Substitutions in an antibody Fv designed against a Thiomicrorhabdus helix-hairpin-helix protein

The target was a helix-hairpin-helix domain-containing protein from Thiomicrorhabdus, and the sequence used may represent one domain of it.

Target sequence: MNKSYDTLQSVPGIGPKISQKLHRLGIHHPQDLCGQDPQNLYDSYQKLVGHPVDRCLLYVFRCAVYYCETAEPEAERLKWWFWKDQRETESNPN

Starting antibody Fv: VH: EVQLQESGPSLVKPSQTLSLTCSVTGDSVKSRAWSWIRKFPGNKLEYMGYIAYRGGTFYHPSLKSRISITRDTSKNQYYLQLNSVTTEDTATYYCASVRLEVWGAGTTVTVSS VL: DIVLTQSPATLSVTPGDSVSLSCRASQSGLLQYHWYQQKSHESPRLLIKYIDTRASGIPSRFSGSGSGTDFTLSINSVETEDFGMYFCQQRKGSLYTFGGGTKLEIK

Residues are numbered sequentially along each chain, not by an antibody numbering scheme. The site comprised the target's Gly35 loop (Cys34 to Asp37), the helices flanking it, and a second stretch running from a helix end at Tyr67 into a loop at Pro73. The heavy chain faced this second stretch, the light chain faced the helix bearing Asn40, and both met at the Gly35 loop.

All structures and effects on binding reported here were computed, not measured. Each step was compared with the parent, the best design up to that point.

Step 1. Heavy-chain G55A was combined with light-chain A55V. The glycine, in CDR-H2, grazed target Tyr5, Gln31 and Cys68, while the alanine, in CDR-L2, made no stable contact. Predicted binding improved, and this design became the parent. Heavy-chain Ala55 rested against target Gln31, whereas light-chain Val55 stayed out of contact. The added methyl group in CDR-H2 probably filled spare room at the interface, although it was not tested alone.

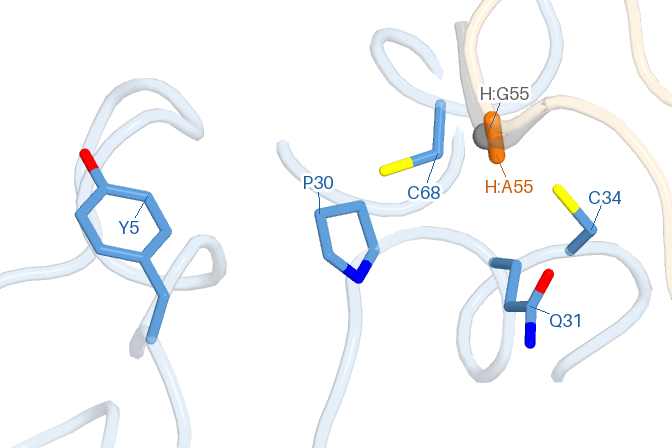
Heavy-chain G55A with target Tyr5, Pro30, Gln31, Cys34 and Cys68; in all close-ups the old side chain is gray, the new one orange and target residues blue. In every panel, a dashed line is a polar contact in that particular model; only those that persist from model to model count as bonds in the text.

Step 2. Heavy-chain Y50F was paired with light-chain Y50W. The heavy-chain tyrosine hydrogen-bonded to the target Gln31 backbone and lay against Gln31 and Cys34; the light-chain tyrosine covered target Asp37 and Asn40. The pair was classed as affinity-neutral in the model and was not kept. Phe50 retained the packing without the hydrogen bond, and Trp50 gave up Asp37 but hydrogen-bonded to Asn40. Preserving both aromatic rings may have been sufficient.

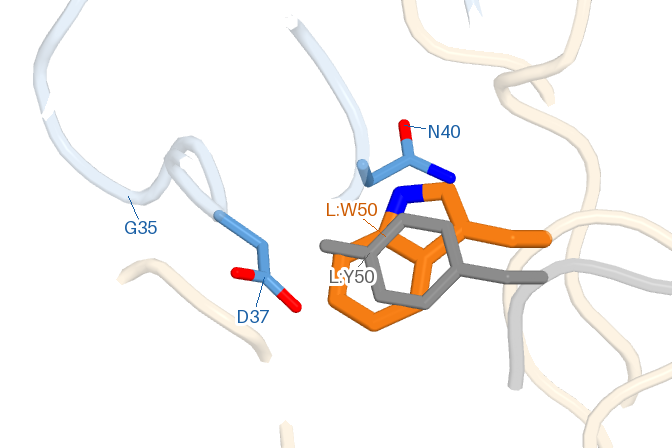
Light-chain Y50W with target Gly35, Asp37 and Asn40.

Step 3. Heavy-chain Y53F accompanied light-chain L31Q. The tyrosine contacted target Ala71, and the leucine, in CDR-L1, lay against target Asp43 and Ser44. The computed interface was better than the parent's, and both substitutions were carried forward. Phe53 still contacted Ala71, while light-chain Gln31 formed a hydrogen bond to target Lys47. An amide plausibly suited this polar helix face better than leucine, though the two contributions were not separated.

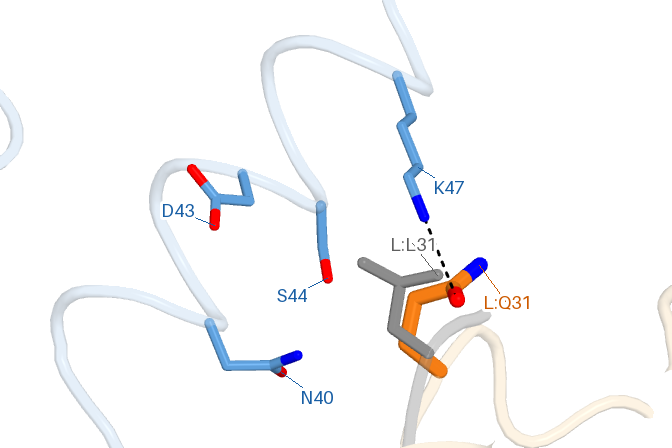
Light-chain L31Q with target Asn40, Asp43, Ser44 and Lys47.

Step 4. Heavy-chain V98L and light-chain Y50N replaced a CDR-H3 valine touching target Gly35 and the tyrosine over target Asp37 and Asn40. The prediction amounted to a large loss for binding, and the parent stood. Leu98 reached target Cys34 as well as Gly35, and Asn50 hydrogen-bonded to Asp37 while still touching Asn40, but the light-chain Gln31 bond to target Lys47 disappeared. Loss of the broad aromatic surface or crowding by leucine could have been responsible.

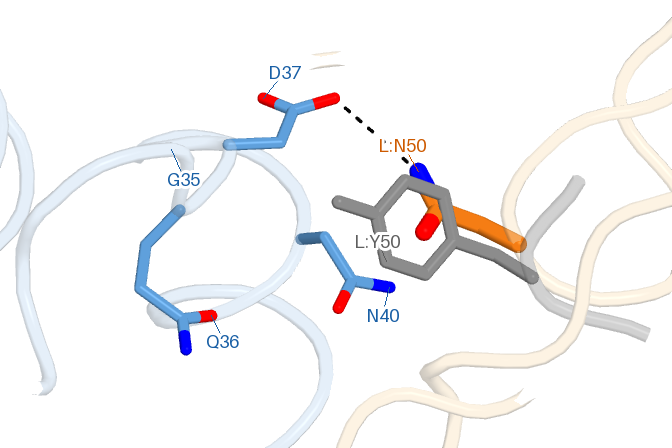
Light-chain Y50N with target Gly35, Gln36, Asp37 and Asn40.

Step 5. Heavy-chain S31N/light-chain K92L altered a CDR-H1 serine that brushed target Glu69 and Thr70 and a CDR-L3 lysine with no persistent contact. Computed binding was essentially unaltered, so neither was retained. Asn31 only skimmed Glu69, and Leu92 made no contact, consistent with peripheral positions. The bond to target Lys47 was again absent, suggesting that it was not indispensable.

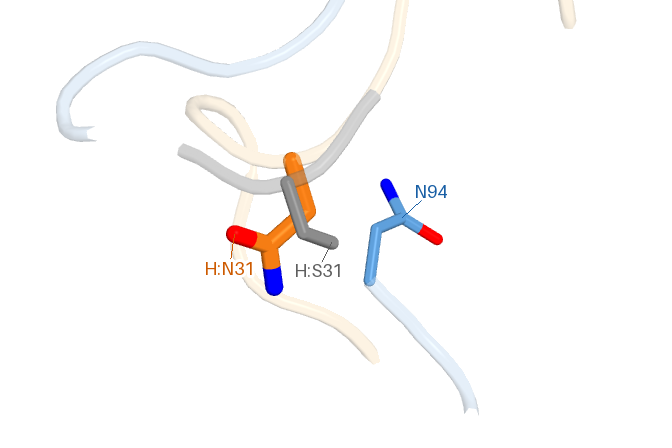
Heavy-chain S31N with target Asn94.

Step 6. Heavy-chain R32K/F58Y changed two residues in marginal contact, the arginine with target Glu69 and the phenylalanine with target Gln31. Relative to the parent, predicted binding remained about the same, and the pair was set aside. Lys32 and Tyr58 kept the same faint contacts, as might be expected of conservative exchanges.

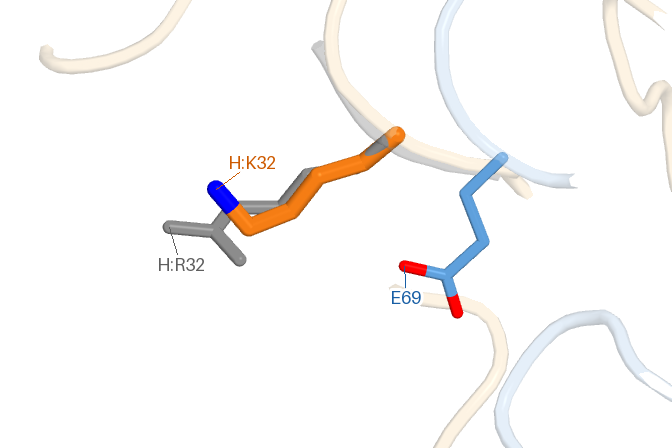
Heavy-chain R32K with target Glu69.

Step 7. Heavy-chain R32K, at the residue grazing target Glu69, was next paired with light-chain D52S, at a CDR-L2 aspartate that did not engage the target. The model classed this as affinity-neutral, and the parent was retained. Lys32 remained marginal and Ser52 made no contact, so the acidic charge at light-chain position 52 appeared to matter little.

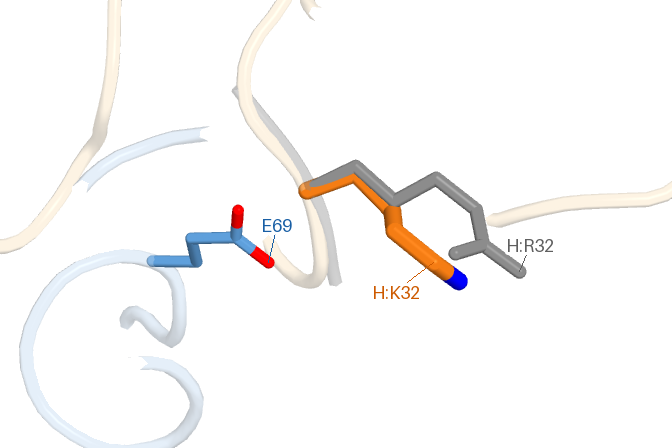
Heavy-chain R32K, from the design also carrying light-chain D52S, with target Glu69.

Step 8. Heavy-chain F58M was combined with light-chain R91K. The phenylalanine skimmed target Gln31; the CDR-L3 arginine hydrogen-bonded to the backbones of target Asp32 and Cys34 and lay against Gln36. The computed interface was worse than the parent's, and both were discarded. Met58 stayed marginal, and Lys91 kept both bonds but leaned on Gly35 instead of Gln36. Heavy-chain Arg54 and Arg99 lost backbone bonds to target Ala71 and Gly35, respectively. The flat guanidinium group at position 91 may have seated the interface better than an amine.

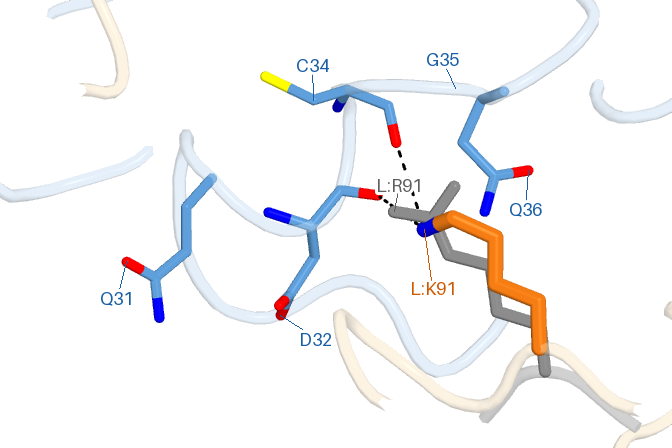
Light-chain R91K with target Gln31, Asp32, Cys34, Gly35 and Gln36.

Step 9. Light-chain L30G/Y50M replaced the leucine against target Leu25 and the tyrosine over target Asp37 and Asn40. The result was a predicted loss for binding, leaving the parent in place. Gly30 made no stable contact, and Met50 retained only Asn40. Removing a hydrophobic pairing and an aromatic ring probably reduced the buried surface, with the share of each unknown.

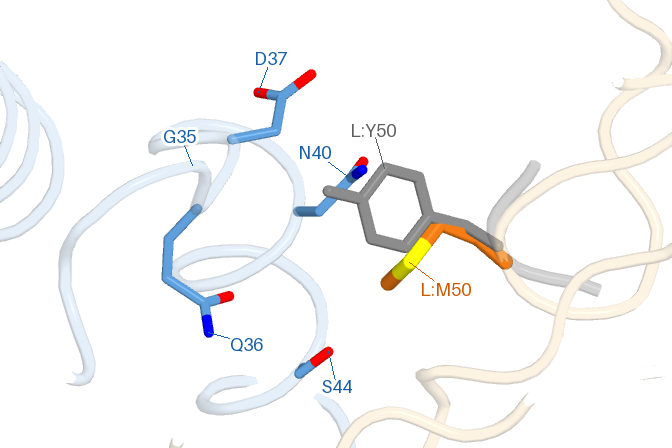
Light-chain Y50M with target Gly35, Gln36, Asp37, Asn40 and Ser44.

Step 10. Heavy-chain A55H was paired with light-chain Q32L. In the parent, the alanine nestled against target Pro30, Gln31 and Cys68, with a backbone hydrogen bond to Cys68, and the glutamine hydrogen-bonded to target Gln36. Weaker binding was computed, and the pair was dropped. His55 touched the same residues without the backbone bond, while Leu32 only brushed Gln36 and Asn40. Histidine may have been too bulky, and leucine could not replace the amide's hydrogen bond.

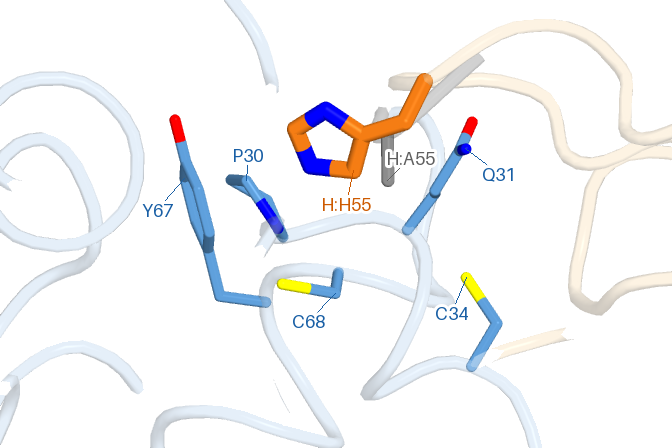
Heavy-chain A55H with target Pro30, Gln31, Cys34, Tyr67 and Cys68.

Step 11. Heavy-chain R32G/A55V changed the arginine grazing target Glu69 and the alanine against target Pro30, Gln31 and Cys68. Predicted binding improved, and this design became the new parent. Gly32 formed a backbone-to-backbone hydrogen bond with Glu69, and Val55 kept the alanine's packing partners, though not its bond to Cys68. Heavy-chain Lys30, Ser31 and Arg54 gained contacts with target Glu72, Ala71 and Thr70, respectively. Glycine may have let CDR-H1 settle closer, and valine may have filled its niche more fully; neither was tested alone.

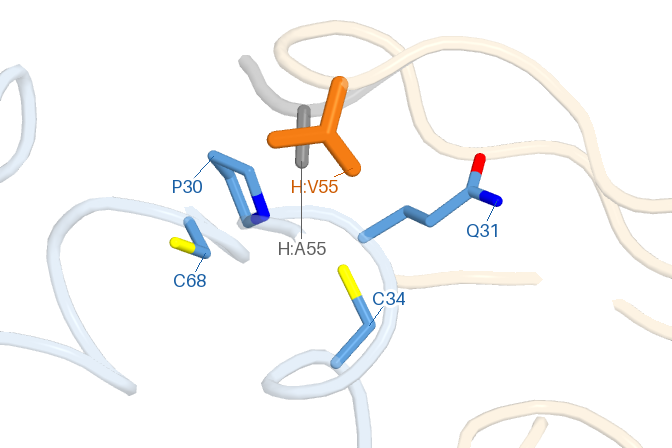
Heavy-chain A55V with target Pro30, Gln31, Cys34 and Cys68.

Step 12. Heavy-chain Y50D accompanied light-chain G93L. The tyrosine bonded to the target Gln31 backbone and covered Cys34; the CDR-L3 glycine lightly touched target Gly26, Asp32 and Gln36. The pair was strongly affinity-reducing in the model and was discarded. Asp50 lost contact with the target, while Leu93 pressed against His28 and Asp32. Since phenylalanine had been tolerated at heavy-chain position 50, exchanging the ring for a short acid was a likely cause, although leucine may also have crowded the interface.

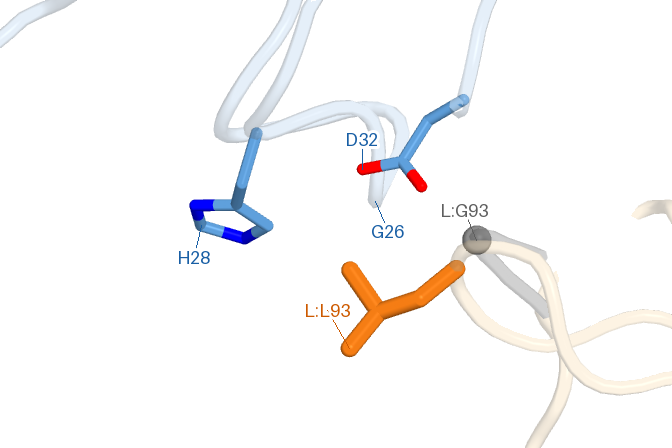
Light-chain G93L with target Gly26, His28 and Asp32.

Step 13. Heavy-chain R54G/R99P replaced two arginines. Arg54 hydrogen-bonded to the backbones of target Tyr67, Thr70 and Ala71 and lay against Tyr67 and Pro73. Arg99 contacted target Gly35, bonded to the Gln36 backbone and formed a salt bridge with Glu69. The computed interface was far worse than the parent's, which was retained. Gly54 made no stable contact, Pro99 only grazed Gly35, and the Fv shifted on the target. Arginine suits the carbonyls exposed at helix ends and loops, and losing both probably removed important anchoring.

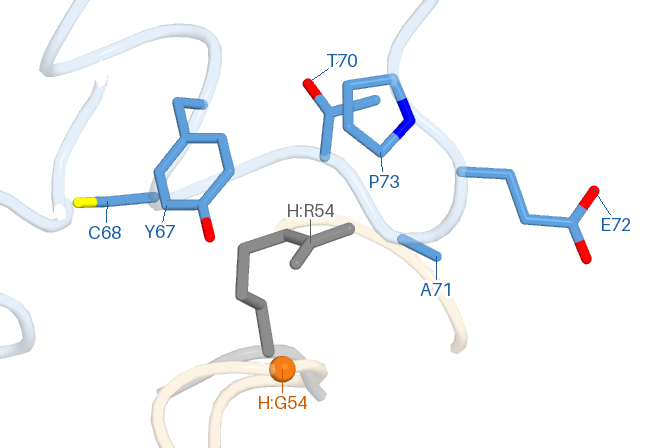
Heavy-chain R54G with target Tyr67, Cys68, Thr70, Ala71, Glu72 and Pro73.

Step 14. Heavy-chain K30Q/F58M altered a lysine that contacted target Ala71 and formed a salt bridge with Glu72, and a phenylalanine now out of contact. The predicted effect on binding was negligible, and neither was kept. Gln30 retained only Ala71, and Met58 made no contact. The salt bridge therefore seemed dispensable, and the tolerance of F58M here pointed to light-chain R91K as the likelier cause in step 8.

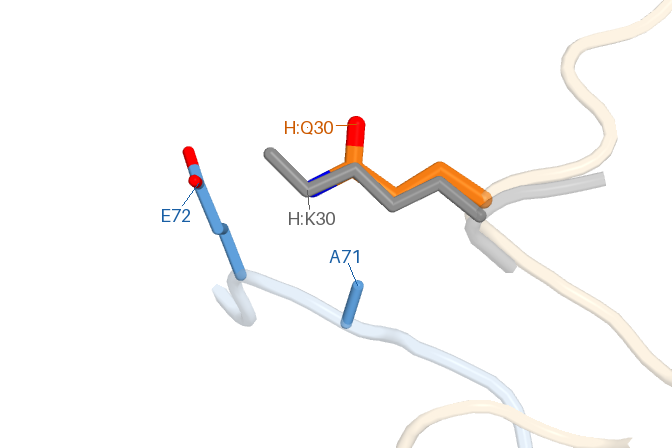
Heavy-chain K30Q with target Ala71 and Glu72.

Step 15. Light-chain Q31N/Y50I replaced the glutamine that touched target Ser44 and bonded to Lys47, and the tyrosine over target Asp37 and Asn40. Weaker binding was computed, and the parent stood. The shorter Asn31 hydrogen-bonded to Asn40 and Ser44 instead of Lys47, and Ile50 contacted only Asn40. As with asparagine and methionine, a non-aromatic residue at light-chain position 50 coincided with a decline, suggesting that the ring mattered.

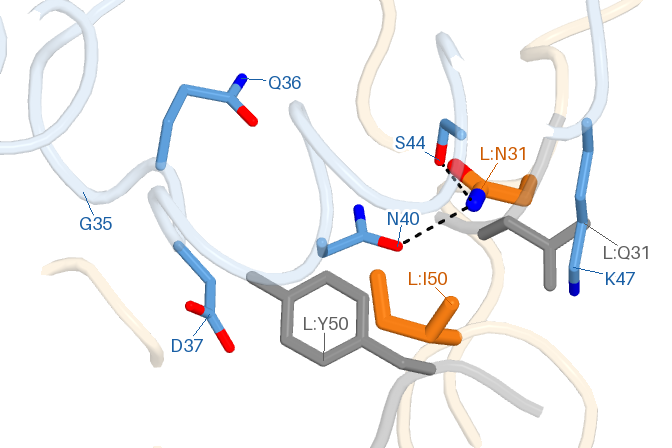
Light-chain Q31N/Y50I with target Gly35, Gln36, Asp37, Asn40, Ser44 and Lys47.

Step 16. Heavy-chain K30T/R99K changed the lysine at target Ala71 and Glu72 and the arginine engaging target Gly35, Gln36 and Glu69. Predicted binding stayed about level with the parent's, and the pair was not adopted. Thr30 only skimmed Glu69 and Ala71, and Lys99 kept just the Gly35 contact. Neither salt bridge appeared essential; a positive charge near the acidic surface may have sufficed at position 99.

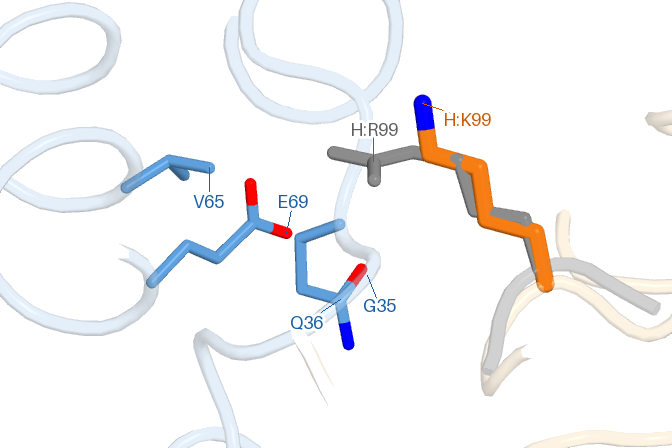
Heavy-chain R99K with target Gly35, Gln36, Val65 and Glu69.

Step 17. Heavy-chain G32K/R99L replaced the glycine bonded to the target Glu69 backbone and the arginine at target Gly35, Gln36 and Glu69. The model classed the pair as strongly affinity-reducing, and it was dropped. Lys32 preserved the backbone bond, and Leu99 touched only Gly35. Lysine at position 99 had made that same contact without penalty, so the contacts alone did not explain the result. Loss of the charge, added bulk at position 32, or both may have contributed.

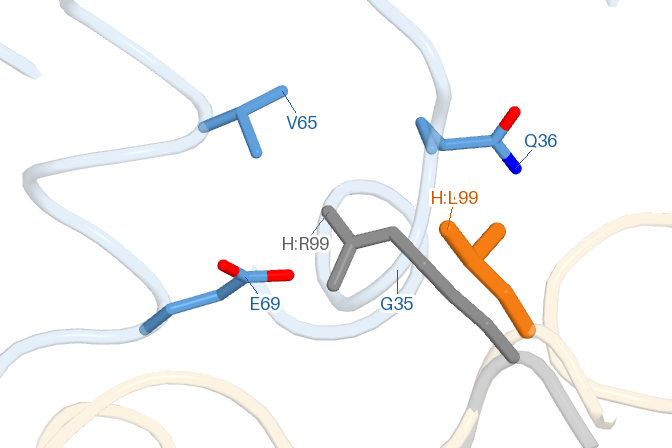
Heavy-chain R99L with target Gly35, Gln36, Val65 and Glu69.

Step 18. Heavy-chain G32R and light-chain Q31L restored two starting residues, replacing the glycine bonded to target Glu69 and the glutamine at target Ser44 and Lys47. The computed interface was worse than the parent's, and neither was kept. Arg32 only grazed Glu69, Leu31 made no stable contact, and heavy-chain Ser31 lost its bond to target Ala71. This supported the value of at least one of the two earlier substitutions without distinguishing them.

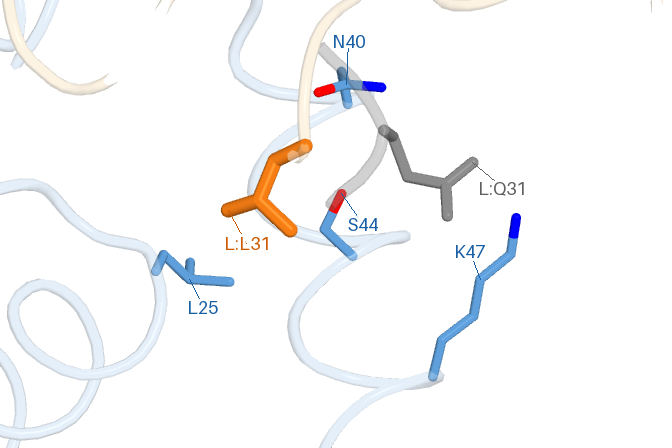
Light-chain Q31L with target Leu25, Asn40, Ser44 and Lys47.

The best design overall was that of step 11, carrying heavy-chain R32G/Y53F/G55V and light-chain L31Q/A55V. Its predicted binding was far better than that of the starting Fv, and its interface was modelled with confidence.

Final sequence: VH: EVQLQESGPSLVKPSQTLSLTCSVTGDSVKSGAWSWIRKFPGNKLEYMGYIAFRVGTFYHPSLKSRISITRDTSKNQYYLQLNSVTTEDTATYYCASVRLEVWGAGTTVTVSS VL: DIVLTQSPATLSVTPGDSVSLSCRASQSGLQQYHWYQQKSHESPRLLIKYIDTRVSGIPSRFSGSGSGTDFTLSINSVETEDFGMYFCQQRKGSLYTFGGGTKLEIK

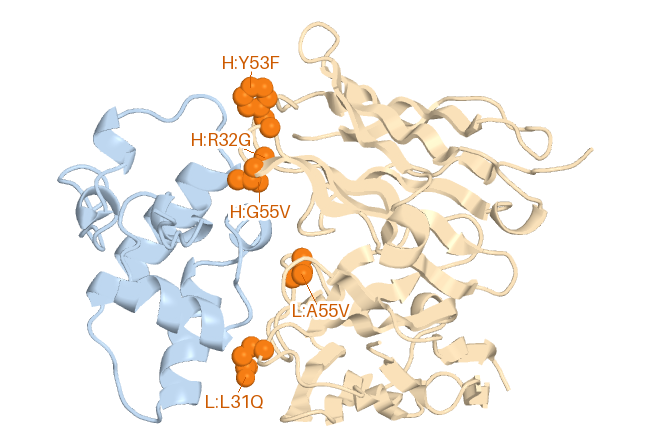
The whole final complex, with the target pale blue, the binder pale orange and side chains that differ from the start as orange spheres.

Because substitutions were made in pairs, the preferences at individual positions remain inferences. Overall, the predictions favored a binder that hydrogen-bonded to the target's exposed backbone and covered the adjacent surface with aromatic or compact nonpolar side chains. Heavy-chain Arg54 engaged the backbone at target Tyr67, Thr70 and Ala71, and light-chain Arg91 did so at Asp32 and Cys34. Heavy-chain position 99, beside target Gly35 and Glu69, appeared to need a positive side chain, either arginine or lysine. Aromatic rings were favored at position 50 of both chains, the heavy-chain ring over target Cys34 and the light-chain ring over Asn40.

Around this core, the predictions favored heavy-chain Gly32 beside target Glu69 and a small nonpolar residue at heavy-chain position 55 against Pro30, Gln31 and Cys68. On the light chain they favored Leu30 against target Leu25, Gln31 toward Ser44 and Lys47, and Gln32 toward Gln36. Heavy-chain positions 30 and 58 and light-chain positions 52 and 92 tolerated the changes tried. The predictions argued against removing either position-50 ring, shortening the arginines at heavy-chain 54 or light-chain 91, neutralizing heavy-chain position 99, or adding bulky side chains at heavy-chain 32 and 55 or light-chain 93.